# Reading a minibinder's interface with a di-heme cytochrome c

The starting design is an 82-residue helical minibinder that lays its second and third helices against a class IC di-heme cytochrome c from Betaproteobacteria. Every structure and binding outcome here comes from a prediction, and none from a measurement.

Target sequence: MIRRFVVAAAALFAVAAQAVEDQALMQRGEEQVMGKCFLCHGATGDSSSPLYPKLAGQNEAYLLKQLRNFKSGERESSDMRKIVADMDDNDMRAAAHYFSHQEPSRGKSAYGEMRAIGEQIYKQGNAAKGLTPCRECHGETGTGSDVLPRIAGQHTLYIETQLTLFEERKRTNDNALMQDIAKRLTTDEIRAVAEFLRAL

Starting binder sequence: MSERARLIVEALARDIAGLRELYDAVRAQGPVDPDGRRTLKALMSAVQAAFSSHIPELDPDHPAVQEVVRRFREVALQIVRA

Co-folded model of the target and the binder:
């Protein structure tokens, strides 16, 4: 009897301690975002500018990896390097935690052949080109997992730009996986996939 | 600061003041409900888009720029927490 109460009490304290730690990390993340990030990405990471990616609902591990890679130079961006230069690892973890818990949004739906072509590429790939379906890594609805990014709802210009940077090896923090994918897509196919993803 | 940058800062200041006025009006009715939150976030997003389109033209160390950023941060934080 006494051992069951001790185990139950320890479990309740562990849940309470985790909730306090999560709240503190969220508050630190809010402070980082409002101090450093919100002018470009929005206060919730729901950027309305095609120049700056949406971060709301992005995978926490992916965000943290990108912040670390900007700071180390493994991912190039003069703007982001400036932002992360004086962030420590706890600051980066906190910002990633904050954005990952925000509600993502969709772009406007594209109609017609462009979206249909993008959907086919996303769901079926292209066996003749050796192109693996995008959903095998990014998921049925483009939500990704862990260090694989959410790409659903993202700005078309951002998707197109990043695929181009991977192909040209100007972005190289992908273990060559996205380079291999980007090489197998034409400019029109990249645009089609980006249009499908914007509304997803 | 250039004349263009001054005009941009003045326009952003007006937009932020409008956002502040809307927040105060919504809060005067009580706790922010889902419709009020949606409206506030839409206007905040529009102000953020205006800001982001002009960032390259603004000196981040200029006191007038710092003041308009501070005012936006304050109201944005209140909206996010609502």
């Amino acid at each position: 009897m006494i051992r069951r109460f001790v185990v139950a009490a320890a479990a309740l304290f562990a849940v309470a301690a985790q909730a306090v730690e999560d709240q503190a990390l969220m508050q630190r993340g809010e402070e980082q975002v409002m101090g450093k990030c919100f002018l470009c990405h929005g206060a919730t990471g729901d950027s309305s500018s095609p120049l700056y990616p949406k971060l709301a609902g992005q995978n926490e591990a992916y965000l943290l990896k990108q912040l670390r890679n900007f700071k180390s130079g493994e991912r190039e961006s003069s703007d982001m390097r400036k932002i992360v230069a004086d962030m420590d690892d706890n600051d980066m973890r906190a910002a990633a935690h904050y954005f990952s818990h925000q509600e993502p949004s969709r772009g406007k739906s594209a109609y017609g052949e462009m979206r249909a072509i993008g959907e086919q590429i996303y769901k079926q790939g292209n066996a003749a080109k050796g192109l693996t379906p995008c959903r095998e890594c990014h998921g049925e609805t483009g939500t990704g997992s862990d260090v694989l990014p959410r790409i659903a709802g993202q700005h078309t210009l951002y998707i197109e730009t990043q695929l181009t940077l991977f192909e040209e090896r100007k972005r190289t923090n992908d273990n060559a996986l996205m380079q291999d994918i980007a090489k197998r897509l034409t400019t029109d196919e990249i645009r089609a996939v980006a249009e499908f993803l914007r509304a997803l | 600061m250039s004349e263009r940058a001054r005009l941009i800062v003045e326009a952003l200041a007006r937009d932020i003041a409008g956002l502040r006025e809307l927040y105060d009006a919504v809060r005067a009715q009580g706790p922010v409900d889902p419709d009020g939150r949606r409206t506030l976030k839409a206007l905040m997003s529009a102000v953020q888009a205006a800001f982001s389109s002009h960032i390259p033209e603004l000196d981040p160390d200029h006191p007038a720029v710092q003041e308009v950023v501070r005012r936006f941060r304050e109201v944005a934080l209140q909206i996010v927490r609502a």

The center of the site is a hydrophobic pair on the target, F38 and L39, covered by binder F51 and I55 from helix 2 and V69, F72 and A76 from helix 3. Beside this cluster, binder Q48 hydrogen bonds to the backbone of target L39 and C40, while binder M44, S45 and S52 meet the loop residues A43, S48 and Y52, respectively. Along helix 3, binder R73 and V80 contact target M34, and L77 and R81 reach target E30.

## 1. A49H/A76M

Computed binding goes down with A49H/A76M. In the starting design, our template, binder A49 grazes target S48 and A76 rests against target F38. The mutant cannot be placed reliably, so its contacts are unknown. Larger side chains may crowd these close approaches, but either change could be responsible. Both alanines stay.

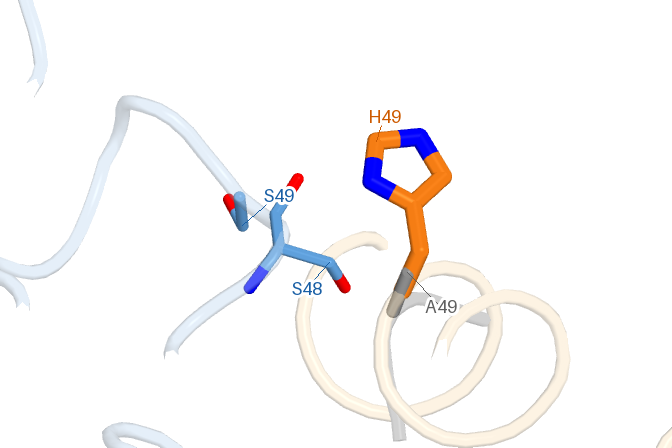
A49H beside target S48 and S49, with the old side chain in gray, the new one in orange and target residues in blue. These views use one predicted model apiece and draw its polar contacts as dashes; the text counts only contacts that most of the models share.

## 2. Q48L/R73T

Q48L/R73T is predicted to destabilize the complex severely, and is set aside. Both original residues hydrogen bond to the target's main chain, Q48 at L39 and C40, and R73 at M34. Leucine has no polar group to replace the amide, and threonine lacks arginine's reach. Losing those bonds is a plausible cause, although the mutant gives no trustworthy model in which to check.

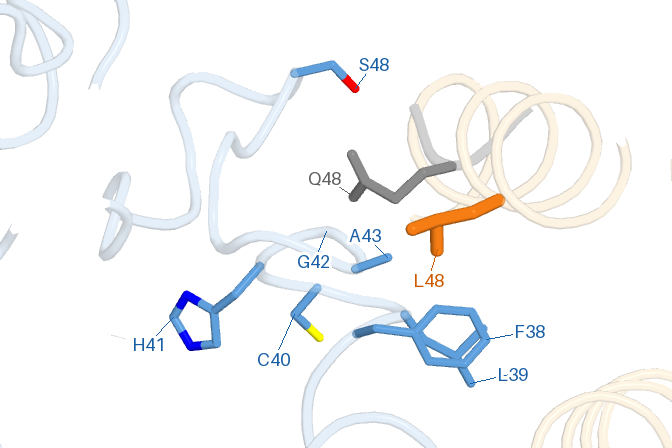
Q48L with target residues F38 through A43 and S48.

## 3. F72D/L77N

The calculation strongly disfavors F72D/L77N. In the template, which stays as it is, binder F72 lies against target F38 and L39, and L77 against target E30. The mutant's placement is uncertain. I suspect the aspartate most, since burying a charge against hydrophobic side chains is costly, but the two changes are not separated here.

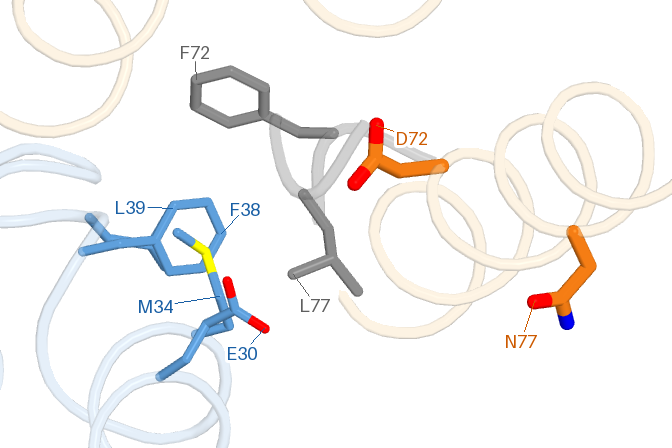
F72D/L77N laid onto the template's pose, with target E30, M34, F38 and L39.

## 4. F51L/R81H

F51L/R81H is expected to hurt, so the pair is not kept. Binder L51 still touches target L39, as the phenylalanine does, while H81 trades the salt bridge with target E30 for a hydrogen bond and packing. Elsewhere, binder F72 loses target L39 and binder V80 loses target A43. A smaller residue at 51 may loosen the hydrophobic cluster, though this mutant alone cannot assign the loss.

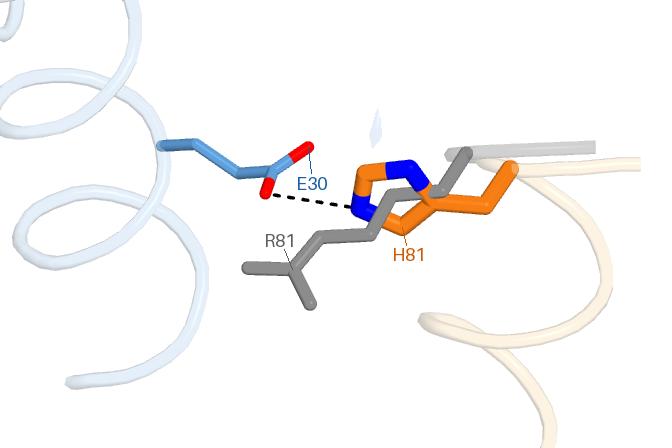
R81H next to target E30.

## 5. L77Y

On its own, L77Y is predicted to be deleterious. The leucine on helix 3 sits against target E30, whereas the tyrosine lies on E31 and M34. Binder S45 also loses its backbone hydrogen bond to target S48, and binder V80 its contact with A43. Accommodating the ring may shift the binder along the site. Leucine stays.

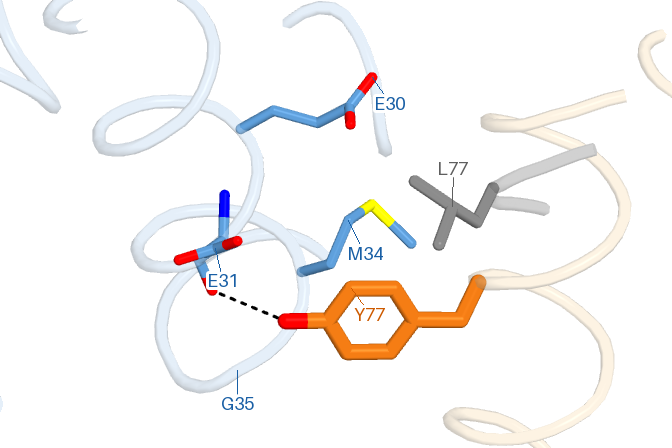
L77Y among target E30, E31, M34 and G35.

## 6. S45G/R81H

With S45G/R81H, computed binding goes up sharply, and both changes enter the template. Binder G45 only brushes target S48, giving up the backbone hydrogen bond that serine makes, while binder A49, a turn away, gains a contact with target S49. H81 again replaces the salt bridge to target E30 with a hydrogen bond and packing.

Removing the side chain at 45 may let helix 2 settle against the loop. R81H also appears in the unfavorable mutant 4, which makes glycine the tempting explanation, but neither change is tested alone.

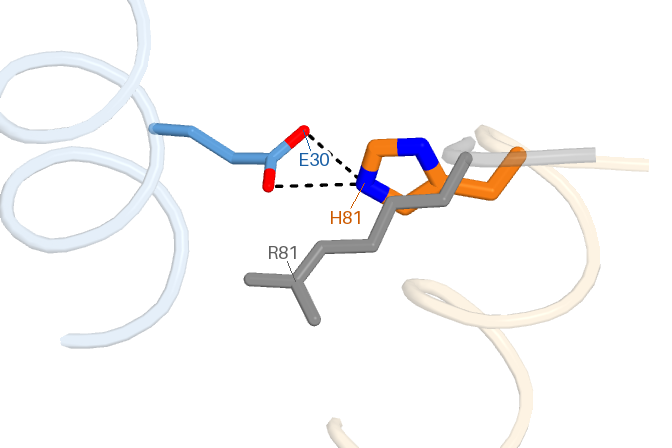
R81H, as modelled in this mutant, with target E30.

## 7. S52A/A76S

S52A/A76S is favored by the calculation and becomes the template. Binder A52 keeps the serine's contact with target Y52. Position 76, which in the preceding template only skims target M34 and A43, remains in light contact as serine and also skims F38. A methyl group may suit the tyrosine ring better than a hydroxyl does, but the contacts change too little to explain the gain.

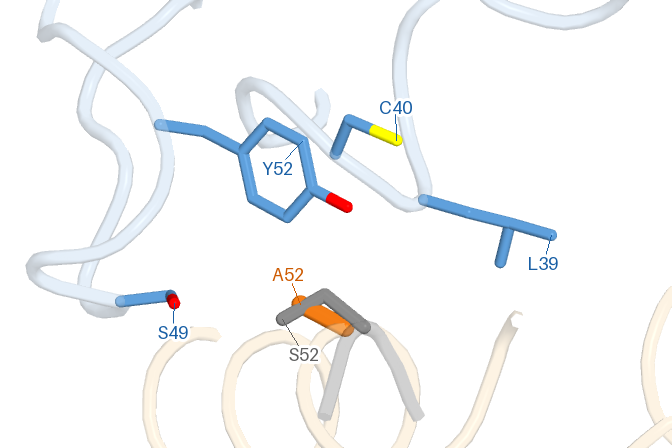
S52A with target L39, C40, S49 and Y52.

## 8. V69E/R73M

Predicted binding falls with V69E/R73M, and neither change is carried forward. Binder V69 touches both target F38 and L39, while glutamate keeps only L39. M73 preserves the arginine's packing against target M34 and F38 but cannot make its hydrogen bond to the M34 backbone. Binder M44 also leaves target A43. The missing bond and a charge beside the hydrophobic patch could each contribute.

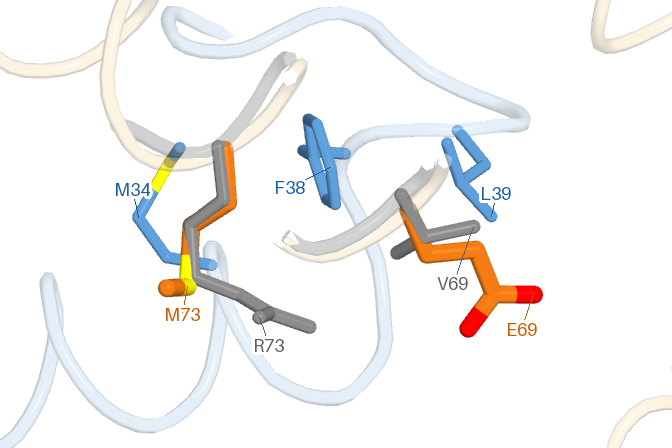
V69E and R73M against target M34, F38 and L39.

## 9. G45L/Q48S

G45L/Q48S is expected to hurt badly, leaving the template unchanged. There, binder Q48 bonds to the backbone of target L39, C40 and S48 and lies against G42. No dependable pose emerges for the mutant. Serine is probably too short to span those partners, and leucine adds bulk where G45 approaches the target loop.

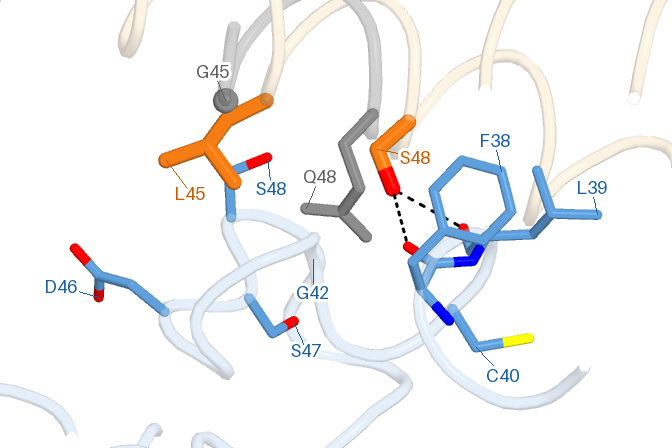
G45L and Q48S with target F38, L39, C40, G42 and loop residues D46 to S48.

## 10. R27K/A42K

R27K/A42K is predicted to be neutral and is not adopted. Binder position 27 is on helix 1 and position 42 on helix 2, and neither makes a persistent contact with the target before or after. That probably explains why even an added charge makes little difference.

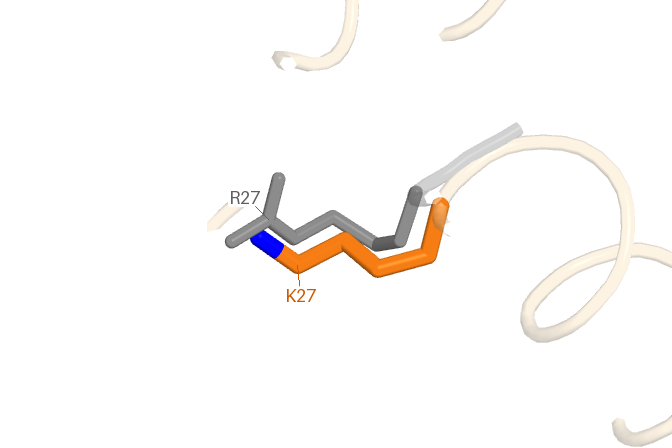
R27K, with no target residue near enough to be drawn.

## 11. A52N/S76L

Computed binding drops steeply for A52N/S76L, so the template keeps its small residues. Binder A52 sits against target Y52, and S76 lightly touches target M34, F38 and A43. The mutant's binding mode is unresolved. As in mutant 1, a large residue at 76 accompanies a loss, which suggests limited room, but both times a second position grows as well.

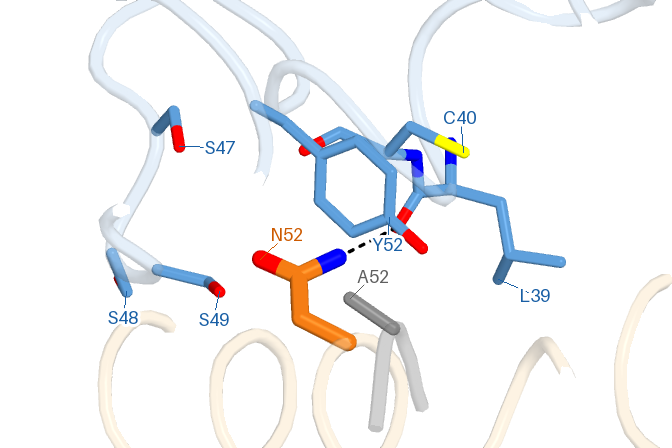
A52N with target L39, C40, S47, S48, S49 and Y52.

## 12. A52L

A52L alone is predicted to be strongly deleterious, and alanine stays. The leucine keeps target Y52 and also reaches L39 and C40. Binder Q48 gains a hydrogen bond to target S48, and binder V80 a contact with A43. Against that, Q48 no longer lies on target G42, and binder A49 loses both S48 and S49 of the target.

I read the leucine as a wedge that lifts helix 2 off the loop. A side chain can touch more of the target while making the overall fit poorer.

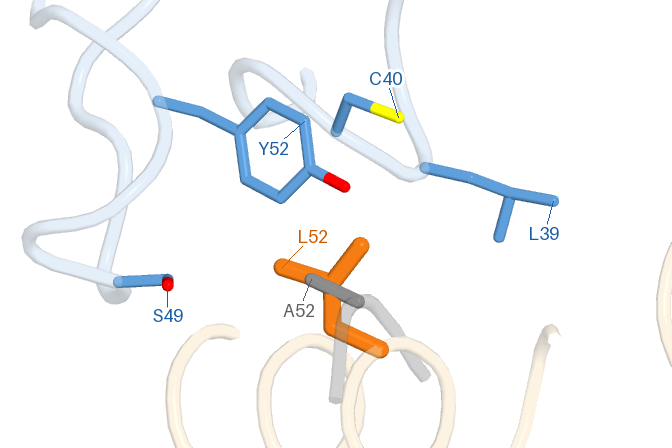
A52L with target L39, C40, S49 and Y52.

## 13. P56H

P56H is predicted to stabilize the complex and joins the template. The proline, at the end of helix 2, has no lasting target contact, whereas histidine hydrogen bonds to target D79. Binder V80 also picks up target T44, while binder M44 loses A43. The new bond at the rim is the likeliest source of the gain, though removing proline may also relax the local backbone.

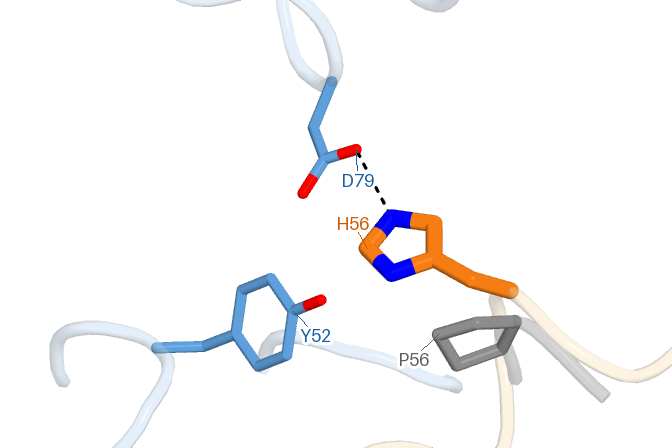
P56H with target Y52 and D79.

## 14. E10D/A17R

Computed binding is essentially unchanged by E10D/A17R, and the template stands. Both positions lie on binder helix 1, and neither the old nor the new residues engage the target steadily. This fits a role for that helix as support for the other two.

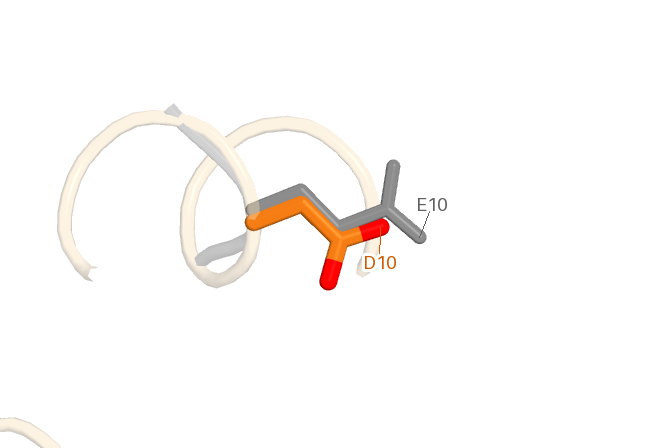
E10D, with no target residue within drawing range.

## 15. G45S/V80L

The calculation disfavors G45S/V80L, and the pair is dropped. Serine at binder position 45 restores the backbone hydrogen bond to target S48, and binder Q48 gains a bond to that residue too, but binder A49 loses target S49. L80 contacts target A43 where valine contacts T44. The exchange at 45 and 49 reverses that of mutant 6, supporting the idea that close approach matters more here than the hydrogen bond, although V80L may share the cost.

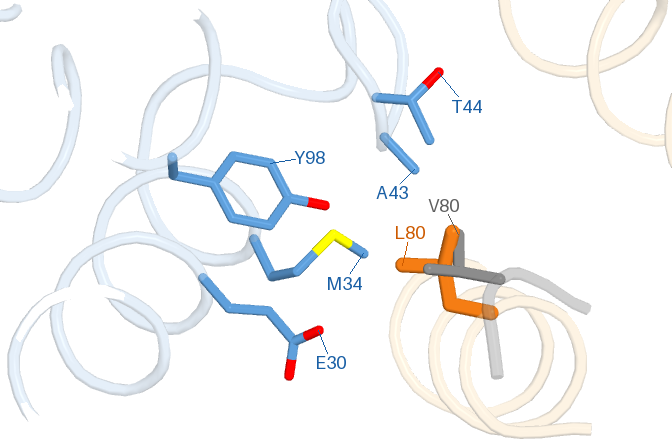
V80L among target E30, M34, A43, T44 and Y98.

## 16. F72W

F72W is predicted to destabilize the complex, so phenylalanine stays. Binder F72 covers both target F38 and L39, but tryptophan touches only F38, and binder Q48 loses its hydrogen bond to the L39 backbone. The larger ring seems to fit the cluster poorly and disturb the polar anchor beside it.

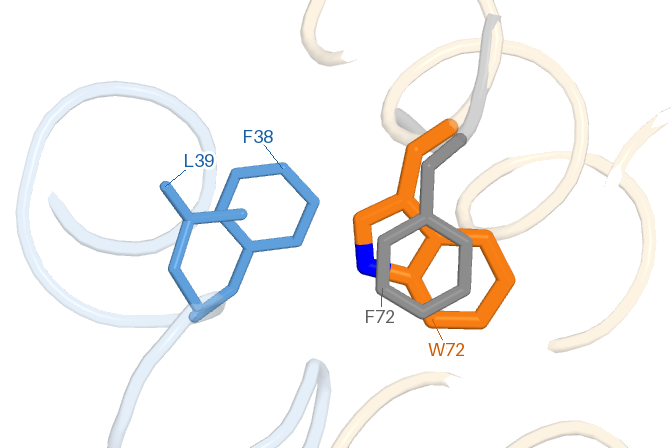
F72W against target F38 and L39.

## What this target wants from a binder

The best design is mutant 13, which carries S45G/S52A/P56H/A76S/R81H. Its computed binding is far better than that of the start, and its interface is predicted with confidence.

Final binder sequence: MSERARLIVEALARDIAGLRELYDAVRAQGPVDPDGRRTLKALMGAVQAAFASHIHELDPDHPAVQEVVRRFREVSLQIVHA

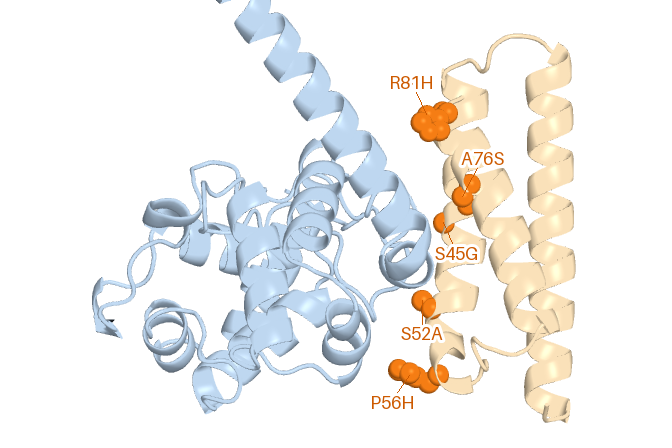
The final complex, with the target in pale blue, the binder in pale orange and side chains that differ from the start as orange spheres.

The predictions favor a fitted hydrophobic cover for target F38 and L39, made of binder F51, I55, V69 and F72, with phenylalanine preferred over tryptophan at 72. Flanking it, they favor long polar side chains that reach the target backbone, Q48 and R73, although these were only changed in pairs.

Along the target loop, the favored binder residues are small: G45, A49 and A52, with the clearest evidence at 52. Position 76 also appears best kept small. At the rim, binder H56 and H81 offer hydrogen bonds to target D79 and E30, while L77 and V80 supply medium-sized nonpolar packing.

The calculations argue against bulk facing the loop, tyrosine at 77, acidic residues in the hydrophobic cover, and replacements that give up the backbone hydrogen bonds of Q48 and R73.